Researcher: The target is a penicillin-binding C-terminal domain-containing protein from the Bacteroidota/Chlorobiota group.

Target sequence: MAPGVAALTAPPDTLRSSATTGTPLIRALPAQLNNKPVSRYVLLEAPALSGVAGRSFAWIPEGTTPGTHDVRFRAQHPNAEPDTLVLRIELTS

Starting nanobody, numbered sequentially along the chain: EVQLVESGGGLVQAGGSLRLSCVASGIISDDNFLAWYRQPPGNERDWVATIYKRSTKYADSVKGRFTVSRDNAKNTLYLQMNSLEPEDTATYYCWDFTREIWGQGTLVTVSS

Computed backbone of the complex, before any changes:
Amino acid sequence: MAPGVAALTAPPDTLRSSATTGTPLIRALPAQLNNKPVSRYVLLEAPALSGVAGRSFAWIPEGTTPGTHDVRFRAQHPNAEPDTLVLRIELTS
Amino acid sequence: EVQLVESGGGLVQAGGSLRLSCVASGIISDDNFLAWYRQPPGNERDWVATIYKRSTKYADSVKGRFTVSRDNAKNTLYLQMNSLEPEDTATYYCWDFTREIWGQGTLVTVSS
């Protein structure tokens, strides 16, 4: 492992959740990111049958292979550049 | 276009019960991912309960007190709320993830 990479590969804003195939997932998203309020979350990379509702992520993991699934969001701030949030989901059968 | 209309909200004392209804103008089936959310004053909409096929799930704050159910013949989603607390005060919305639509909300006020 490259030593300096640990600081560069330190996880960005990454949340973790578990889900089971055939059962919906709802996950609350943070109201703040990097000490800045989030006005809106926008999906960048997401599985089928997923979306943002209110301040939450919703997913119906039907037809999706078990394993690790990363969902990427752009977090918009009122007066600042957007941030990226990753939600890492461990999907089991 | 399908619309969702919530009803059954009102003023209730702590410890009381209310049953909310959400009537859809279109067909509700087991394949619809349906949920109740609530928005406390000055806050974002928070998830409360979900029903999809035979699976139901609840936010920790309402487990054991709230029950979500569906009557497909009446195109209606229900939320039975028991042992209400002042912290349950919010506008309650039904949400159909499948159609990506929200209802207009019904206000629940729980007095101490």

Modeller: Every structure and effect here comes from comparing computed models, and none is measured.

Researcher: Would F97L, in the binder's CDR3, likely compromise its hold on the target?

Modeller: Yes, the predicted hold weakens. Phe97 rests against the target's Leu49, Ser50, Ala58 and Ile60, whereas the leucine mutant has no reliable placement. Leucine is hydrophobic too, but may lack the breadth to cover this patch. The starting design remains the parent.

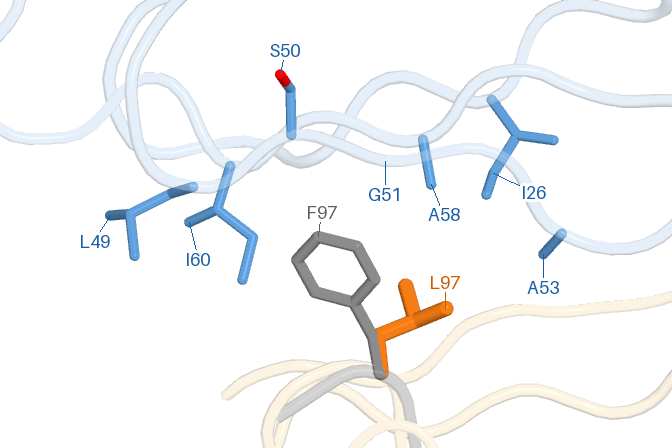
F97L on the parent's pose near target Leu49, Ala58 and Ile60, with the old side chain gray, the new orange and target residues blue. The close-ups each come from a single predicted structure, whose polar contacts are dashed; the text follows the consensus of the predictions, so the two can differ.

Researcher: True or false: T50Y, in CDR2, would outperform the parent.

Modeller: True, it is predicted to bind better. Thr50 only grazes the target's Ile26. Tyrosine lies against both Pro24 and Ile26 and hydrogen-bonds to the Pro24 backbone. That extra reach apparently outweighs a lost hydrogen bond between binder Tyr37 and target Ser56. This mutant becomes the parent.

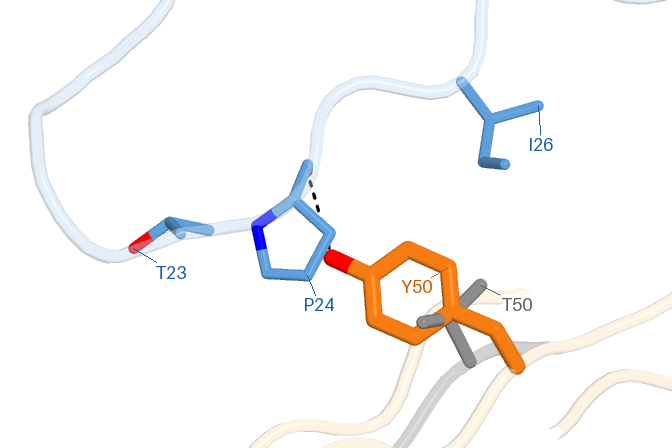
T50Y with target Thr23, Pro24 and Ile26.

Researcher: Would Y52V, also in CDR2, leave the binder binding any differently?

Modeller: Yes, far more weakly, by prediction. Tyr52 touches the target's Pro24, Ile60 and Glu62, hydrogen-bonding to the last, while the short valine reaches only Ile60. The binder shifts: its Tyr37 regains the bond to target Ser56, but Tyr50 loses its backbone bond, and Phe33 and Phe97 lose some packing. Tyr52 stays.

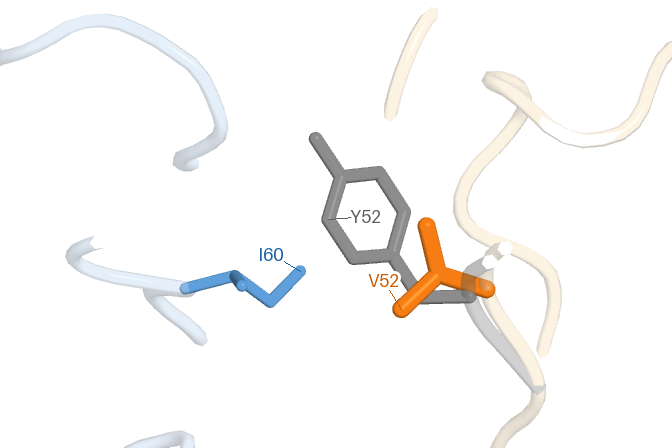
Y52V near target Ile60, with the old binder laid onto the new pose.

Researcher: Is complex formation favoured or disfavoured by S55K in CDR2?

Modeller: Favoured, in the models. Ser55 just brushes the target's Thr23. Lysine lies along that residue and hydrogen-bonds to both it and the Gly22 backbone. Its length probably brings a donor within reach of this loop. The parent now carries T50Y+S55K.

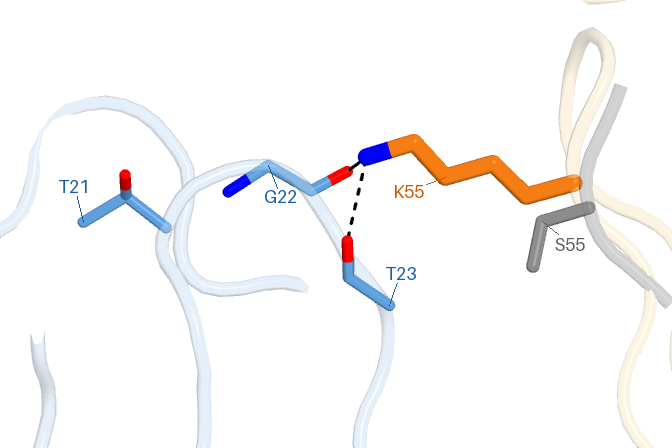
S55K with target Thr21, Gly22 and Thr23.

Researcher: What's the binding verdict on E100K in CDR3?

Modeller: Indifferent, with no real change predicted. Glu100 has no lasting contact, and lysine only skims the target's Ser50 and Gly51. Charge seems to matter little at this fringe, and Glu100 stays.

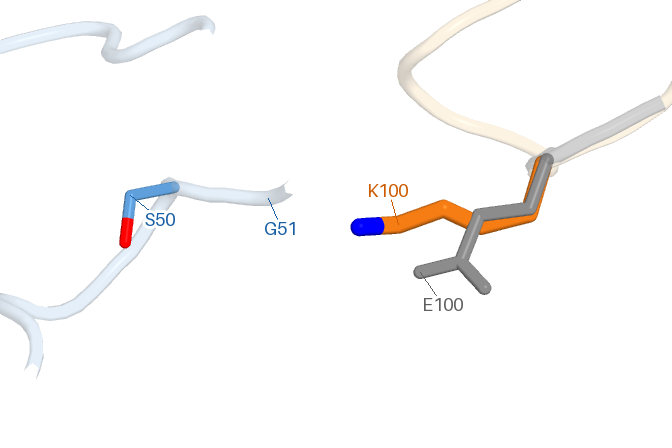
E100K with target Ser50 and Gly51.

Researcher: Which direction does binding move with F97A?

Modeller: Sharply downward, by prediction. Alanine removes the ring that covers the target's Leu49, Ser50, Ala58 and Ile60, and no dependable pose emerges. A methyl group presumably leaves that largely nonpolar surface unfilled. The parent is unchanged.

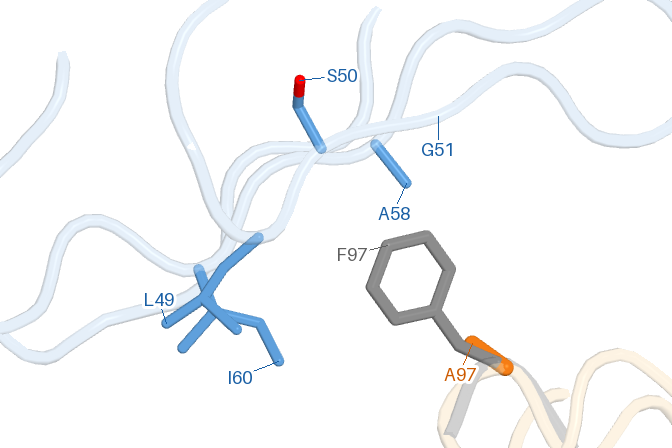
F97A on the parent's pose, near target Leu49, Ser50, Ala58 and Ile60.

Researcher: Would Y50R likely compromise the binder's hold?

Modeller: Yes, severely, in the prediction. Tyr50 combines packing against the target's Pro24 and Ile26 with a backbone hydrogen bond, and with arginine the docking becomes uncertain. Arginine can donate hydrogen bonds, but a flexible, charged chain probably suits those nonpolar neighbours poorly. Tyr50 stays.

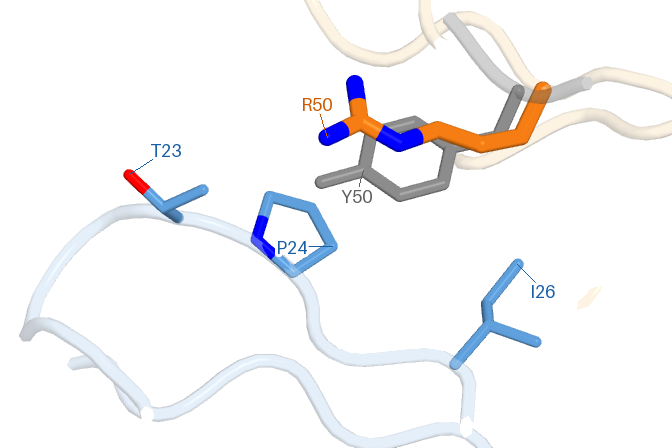
Y50R with target Thr23, Pro24 and Ile26.

Researcher: True or false: D30S, in CDR1, would beat the parent.

Modeller: False, the two are predicted to tie. Neither aspartate nor serine touches the target consistently, so there is apparently little to gain or lose. Asp30 is kept.

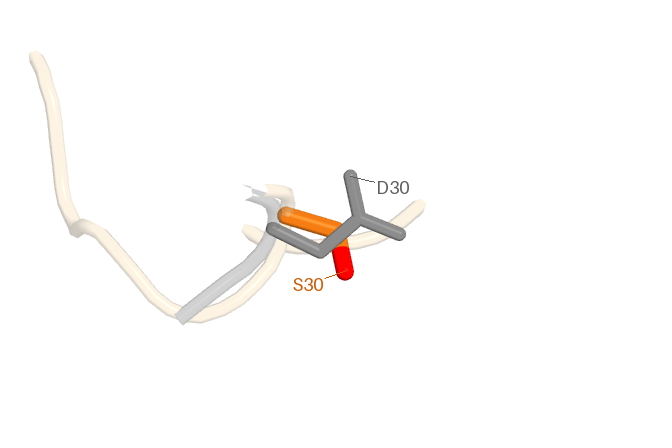
D30S, with no target residue close enough to draw.

Researcher: Would F97W make any difference to binding?

Modeller: Yes, predicted binding is stronger. Tryptophan keeps the target's Ala58 but trades Leu49, Ser50 and Ile60 for Ile26, Gly51, Val52, Ala53 and Ser56. The small side chains on these strands plausibly leave room for a broad ring to lie close. On the binder, Phe33 gains target Ala58 and Tyr37 touches and hydrogen-bonds to Ser56, while Tyr37 and Trp102 leave Ala53. The parent becomes T50Y+S55K+F97W.

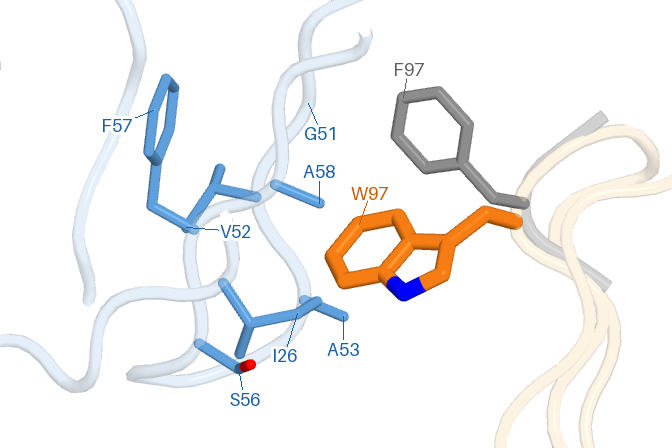
F97W with target Ile26, Gly51, Val52, Ala53, Ser56 and Ala58.

Researcher: Does Y52W favour or disfavour the complex?

Modeller: Neither, as modelled. Tryptophan covers the target's Pro24, Ile60 and Glu62 as tyrosine does, but lacks the hydrogen bond to Glu62. That suggests the ring's coverage matters more than the bond. The parent keeps Tyr52.

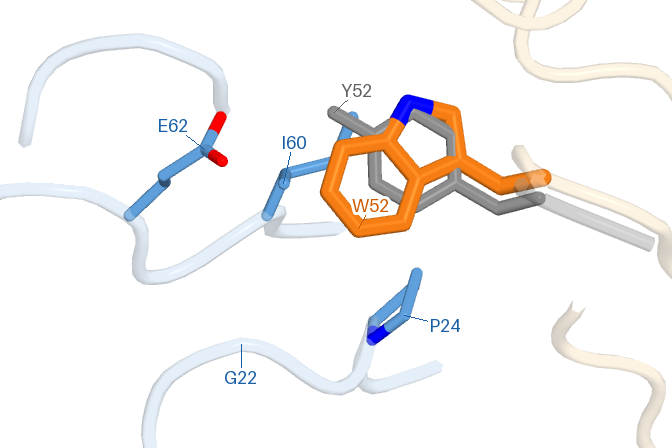
Y52W with target Pro24, Ile60 and Glu62.

Researcher: What's the verdict on W97R?

Modeller: Very unfavourable, with much weaker binding predicted. Trp97 spreads across the target's strands from Ile26 to Val52 and Ala58, while the arginine mutant cannot be placed with confidence. It likely brings a charge onto a patch with no acidic partner, besides losing the aromatic face. Trp97 stays.

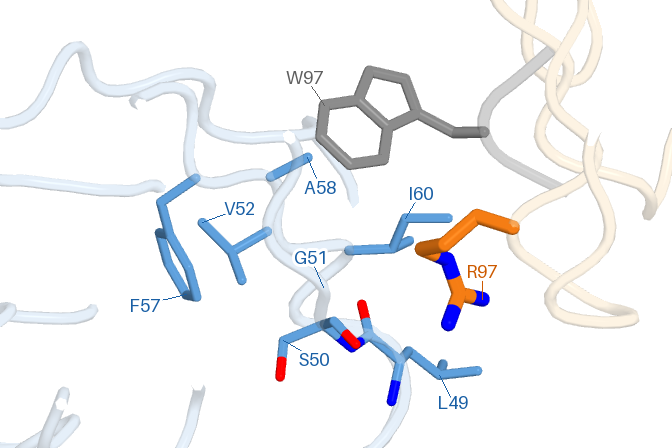
W97R near target Leu49, Val52, Ala58 and Ile60.

Researcher: Which way does binding move with K55S?

Modeller: Steeply downward, in the models. Restoring serine forfeits the hydrogen bonds to the target's Thr23 and Gly22 backbone, leaving faint contact with Thr23 and Pro24. The long side chain evidently still matters with Trp97 present, and Lys55 stays.

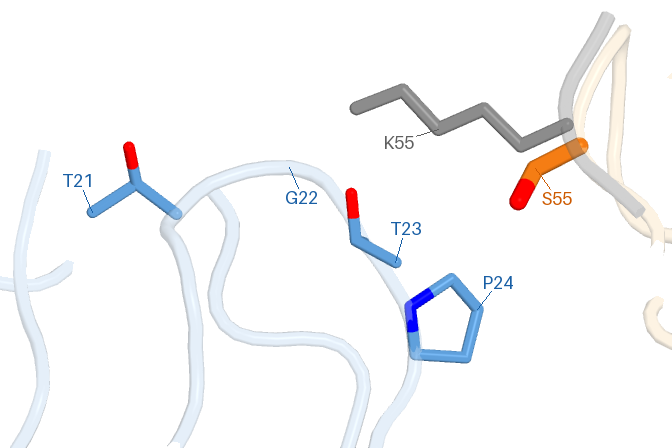
K55S with target Gly22, Thr23 and Pro24.

Researcher: Would Y50M likely loosen the hold?

Modeller: Yes, the predicted hold is far weaker. Methionine still meets the target's Pro24 and Ile26 but loses the Pro24 backbone bond, which binder Lys57 takes up instead. Binder Trp97 also loses touch with Ile26. Hydrophobic contact alone seems insufficient, and tyrosine, offering ring and hydroxyl together, is retained.

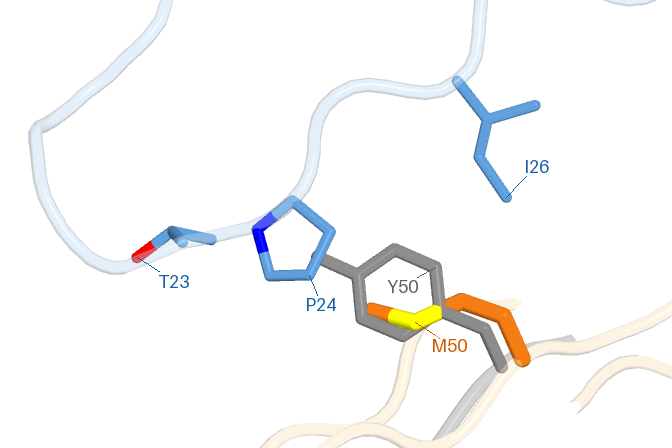
Y50M with target Thr23, Pro24 and Ile26.

Researcher: True or false: K53R, in CDR2, would outperform the parent.

Modeller: False, a tie is expected. Both side chains form a salt bridge with the target's Glu62, so either positive group appears to serve. Lys53 stays.

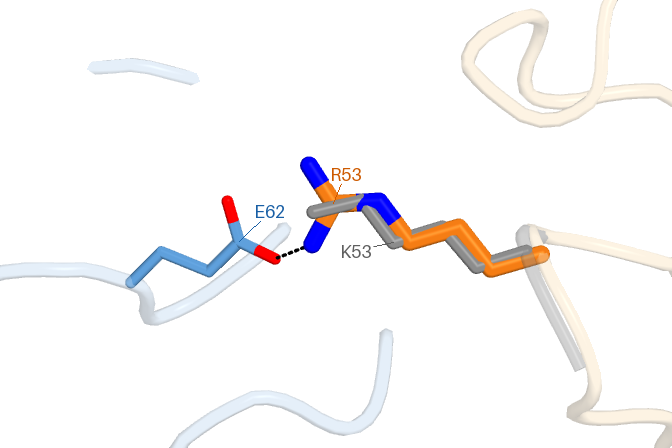
K53R with target Glu62.

Researcher: Would Y52R bind any differently from the parent?

Modeller: Yes, it is predicted to bind much more weakly. Arginine still touches the target's Pro24 and Ile60 and replaces the Glu62 hydrogen bond with a salt bridge, but binder Lys55 loses its bond to the Gly22 backbone. Charge pairing apparently cannot make up for the ring. The parent stands.

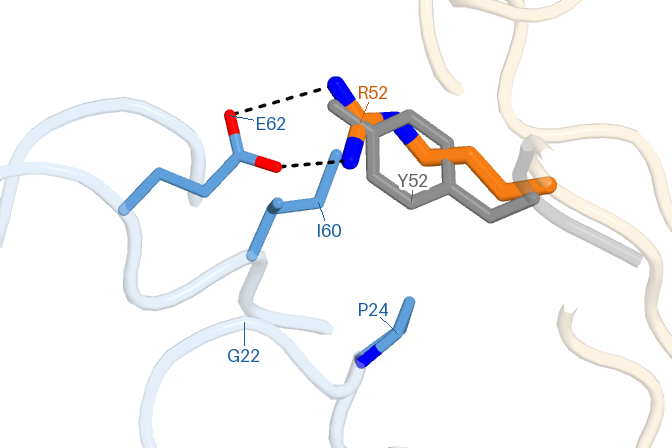
Y52R with target Gly22, Pro24, Ile60 and Glu62.

Researcher: Is complex formation favoured or disfavoured by Y52F?

Modeller: Neither, the prediction is essentially unchanged. Phenylalanine keeps the target's Pro24 and Ile60 while giving up contact with Glu62, which implies that the hydroxyl is dispensable here. Tyr52 remains.

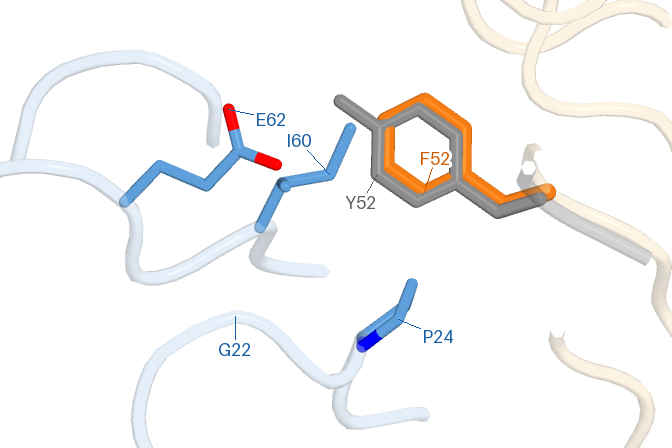
Y52F with target Pro24, Ile60 and Glu62.

Researcher: What's the binding verdict on Y52L?

Modeller: Strongly unfavourable, by prediction. Leucine retains the target's Pro24 and Ile60 and loses Glu62, just as phenylalanine does, so its own contacts don't explain the drop. However, binder Lys53 also loses its salt bridge to Glu62. A flat ring may hold this loop in position in a way that valine, arginine and leucine cannot. Tyr52 stays.

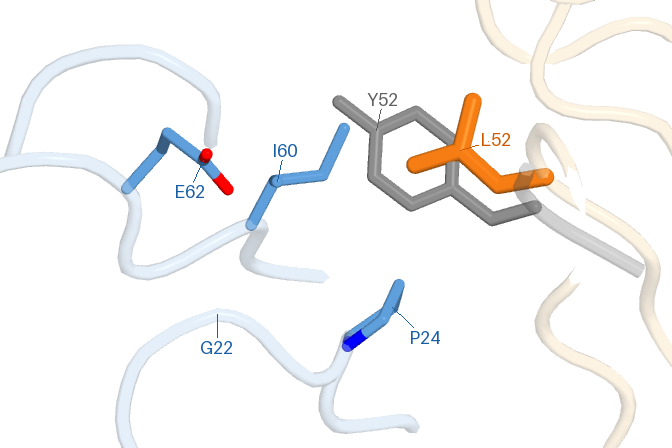
Y52L with target Pro24, Ile60 and Glu62.

Researcher: Which design comes out best overall?

Modeller: T50Y+S55K+F97W, which has a confidently modelled interface and is predicted to bind far better than the starting nanobody.

Its sequence: EVQLVESGGGLVQAGGSLRLSCVASGIISDDNFLAWYRQPPGNERDWVAYIYKRKTKYADSVKGRFTVSRDNAKNTLYLQMNSLEPEDTATYYCWDWTREIWGQGTLVTVSS

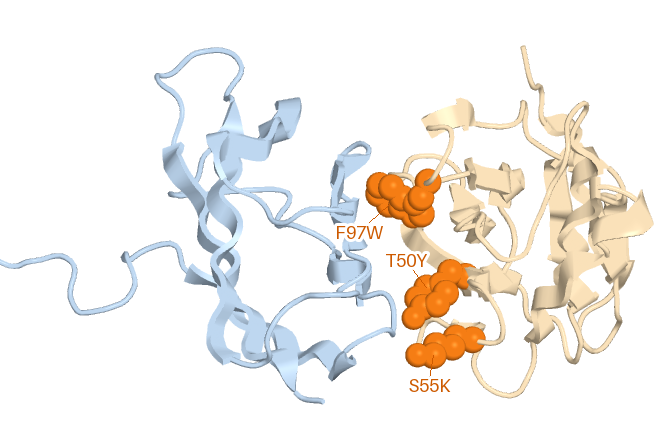
The final complex, target pale blue and binder pale orange, with side chains that differ from the start as orange spheres.

Researcher: What does this target want from a binder?

Modeller: The predictions favour three aromatic anchors on the binder. Position 97 does best with tryptophan, spread over the target's strands around Val52, Ala53 and Ala58. Position 50 favours tyrosine, which covers target Pro24 and Ile26 while bonding to the backbone. Position 52 accepts tyrosine, phenylalanine or tryptophan against target Pro24 and Ile60.

Beside these, the models favour lysine at 55, reaching the target's Gly22 and Thr23, and either lysine or arginine at 53, facing Glu62. Binder Phe33, Trp47 and Trp95 add nonpolar contact, Tyr37 bonds to target Ser56 and Glu44 pairs with target Arg55, though no replacement tests these. The changes at 30 and 100 make little difference.

The predictions argue against serine at 55 and against aliphatic side chains or arginine at any of the three anchors, even where the replacement keeps the same nonpolar partners or adds a salt bridge.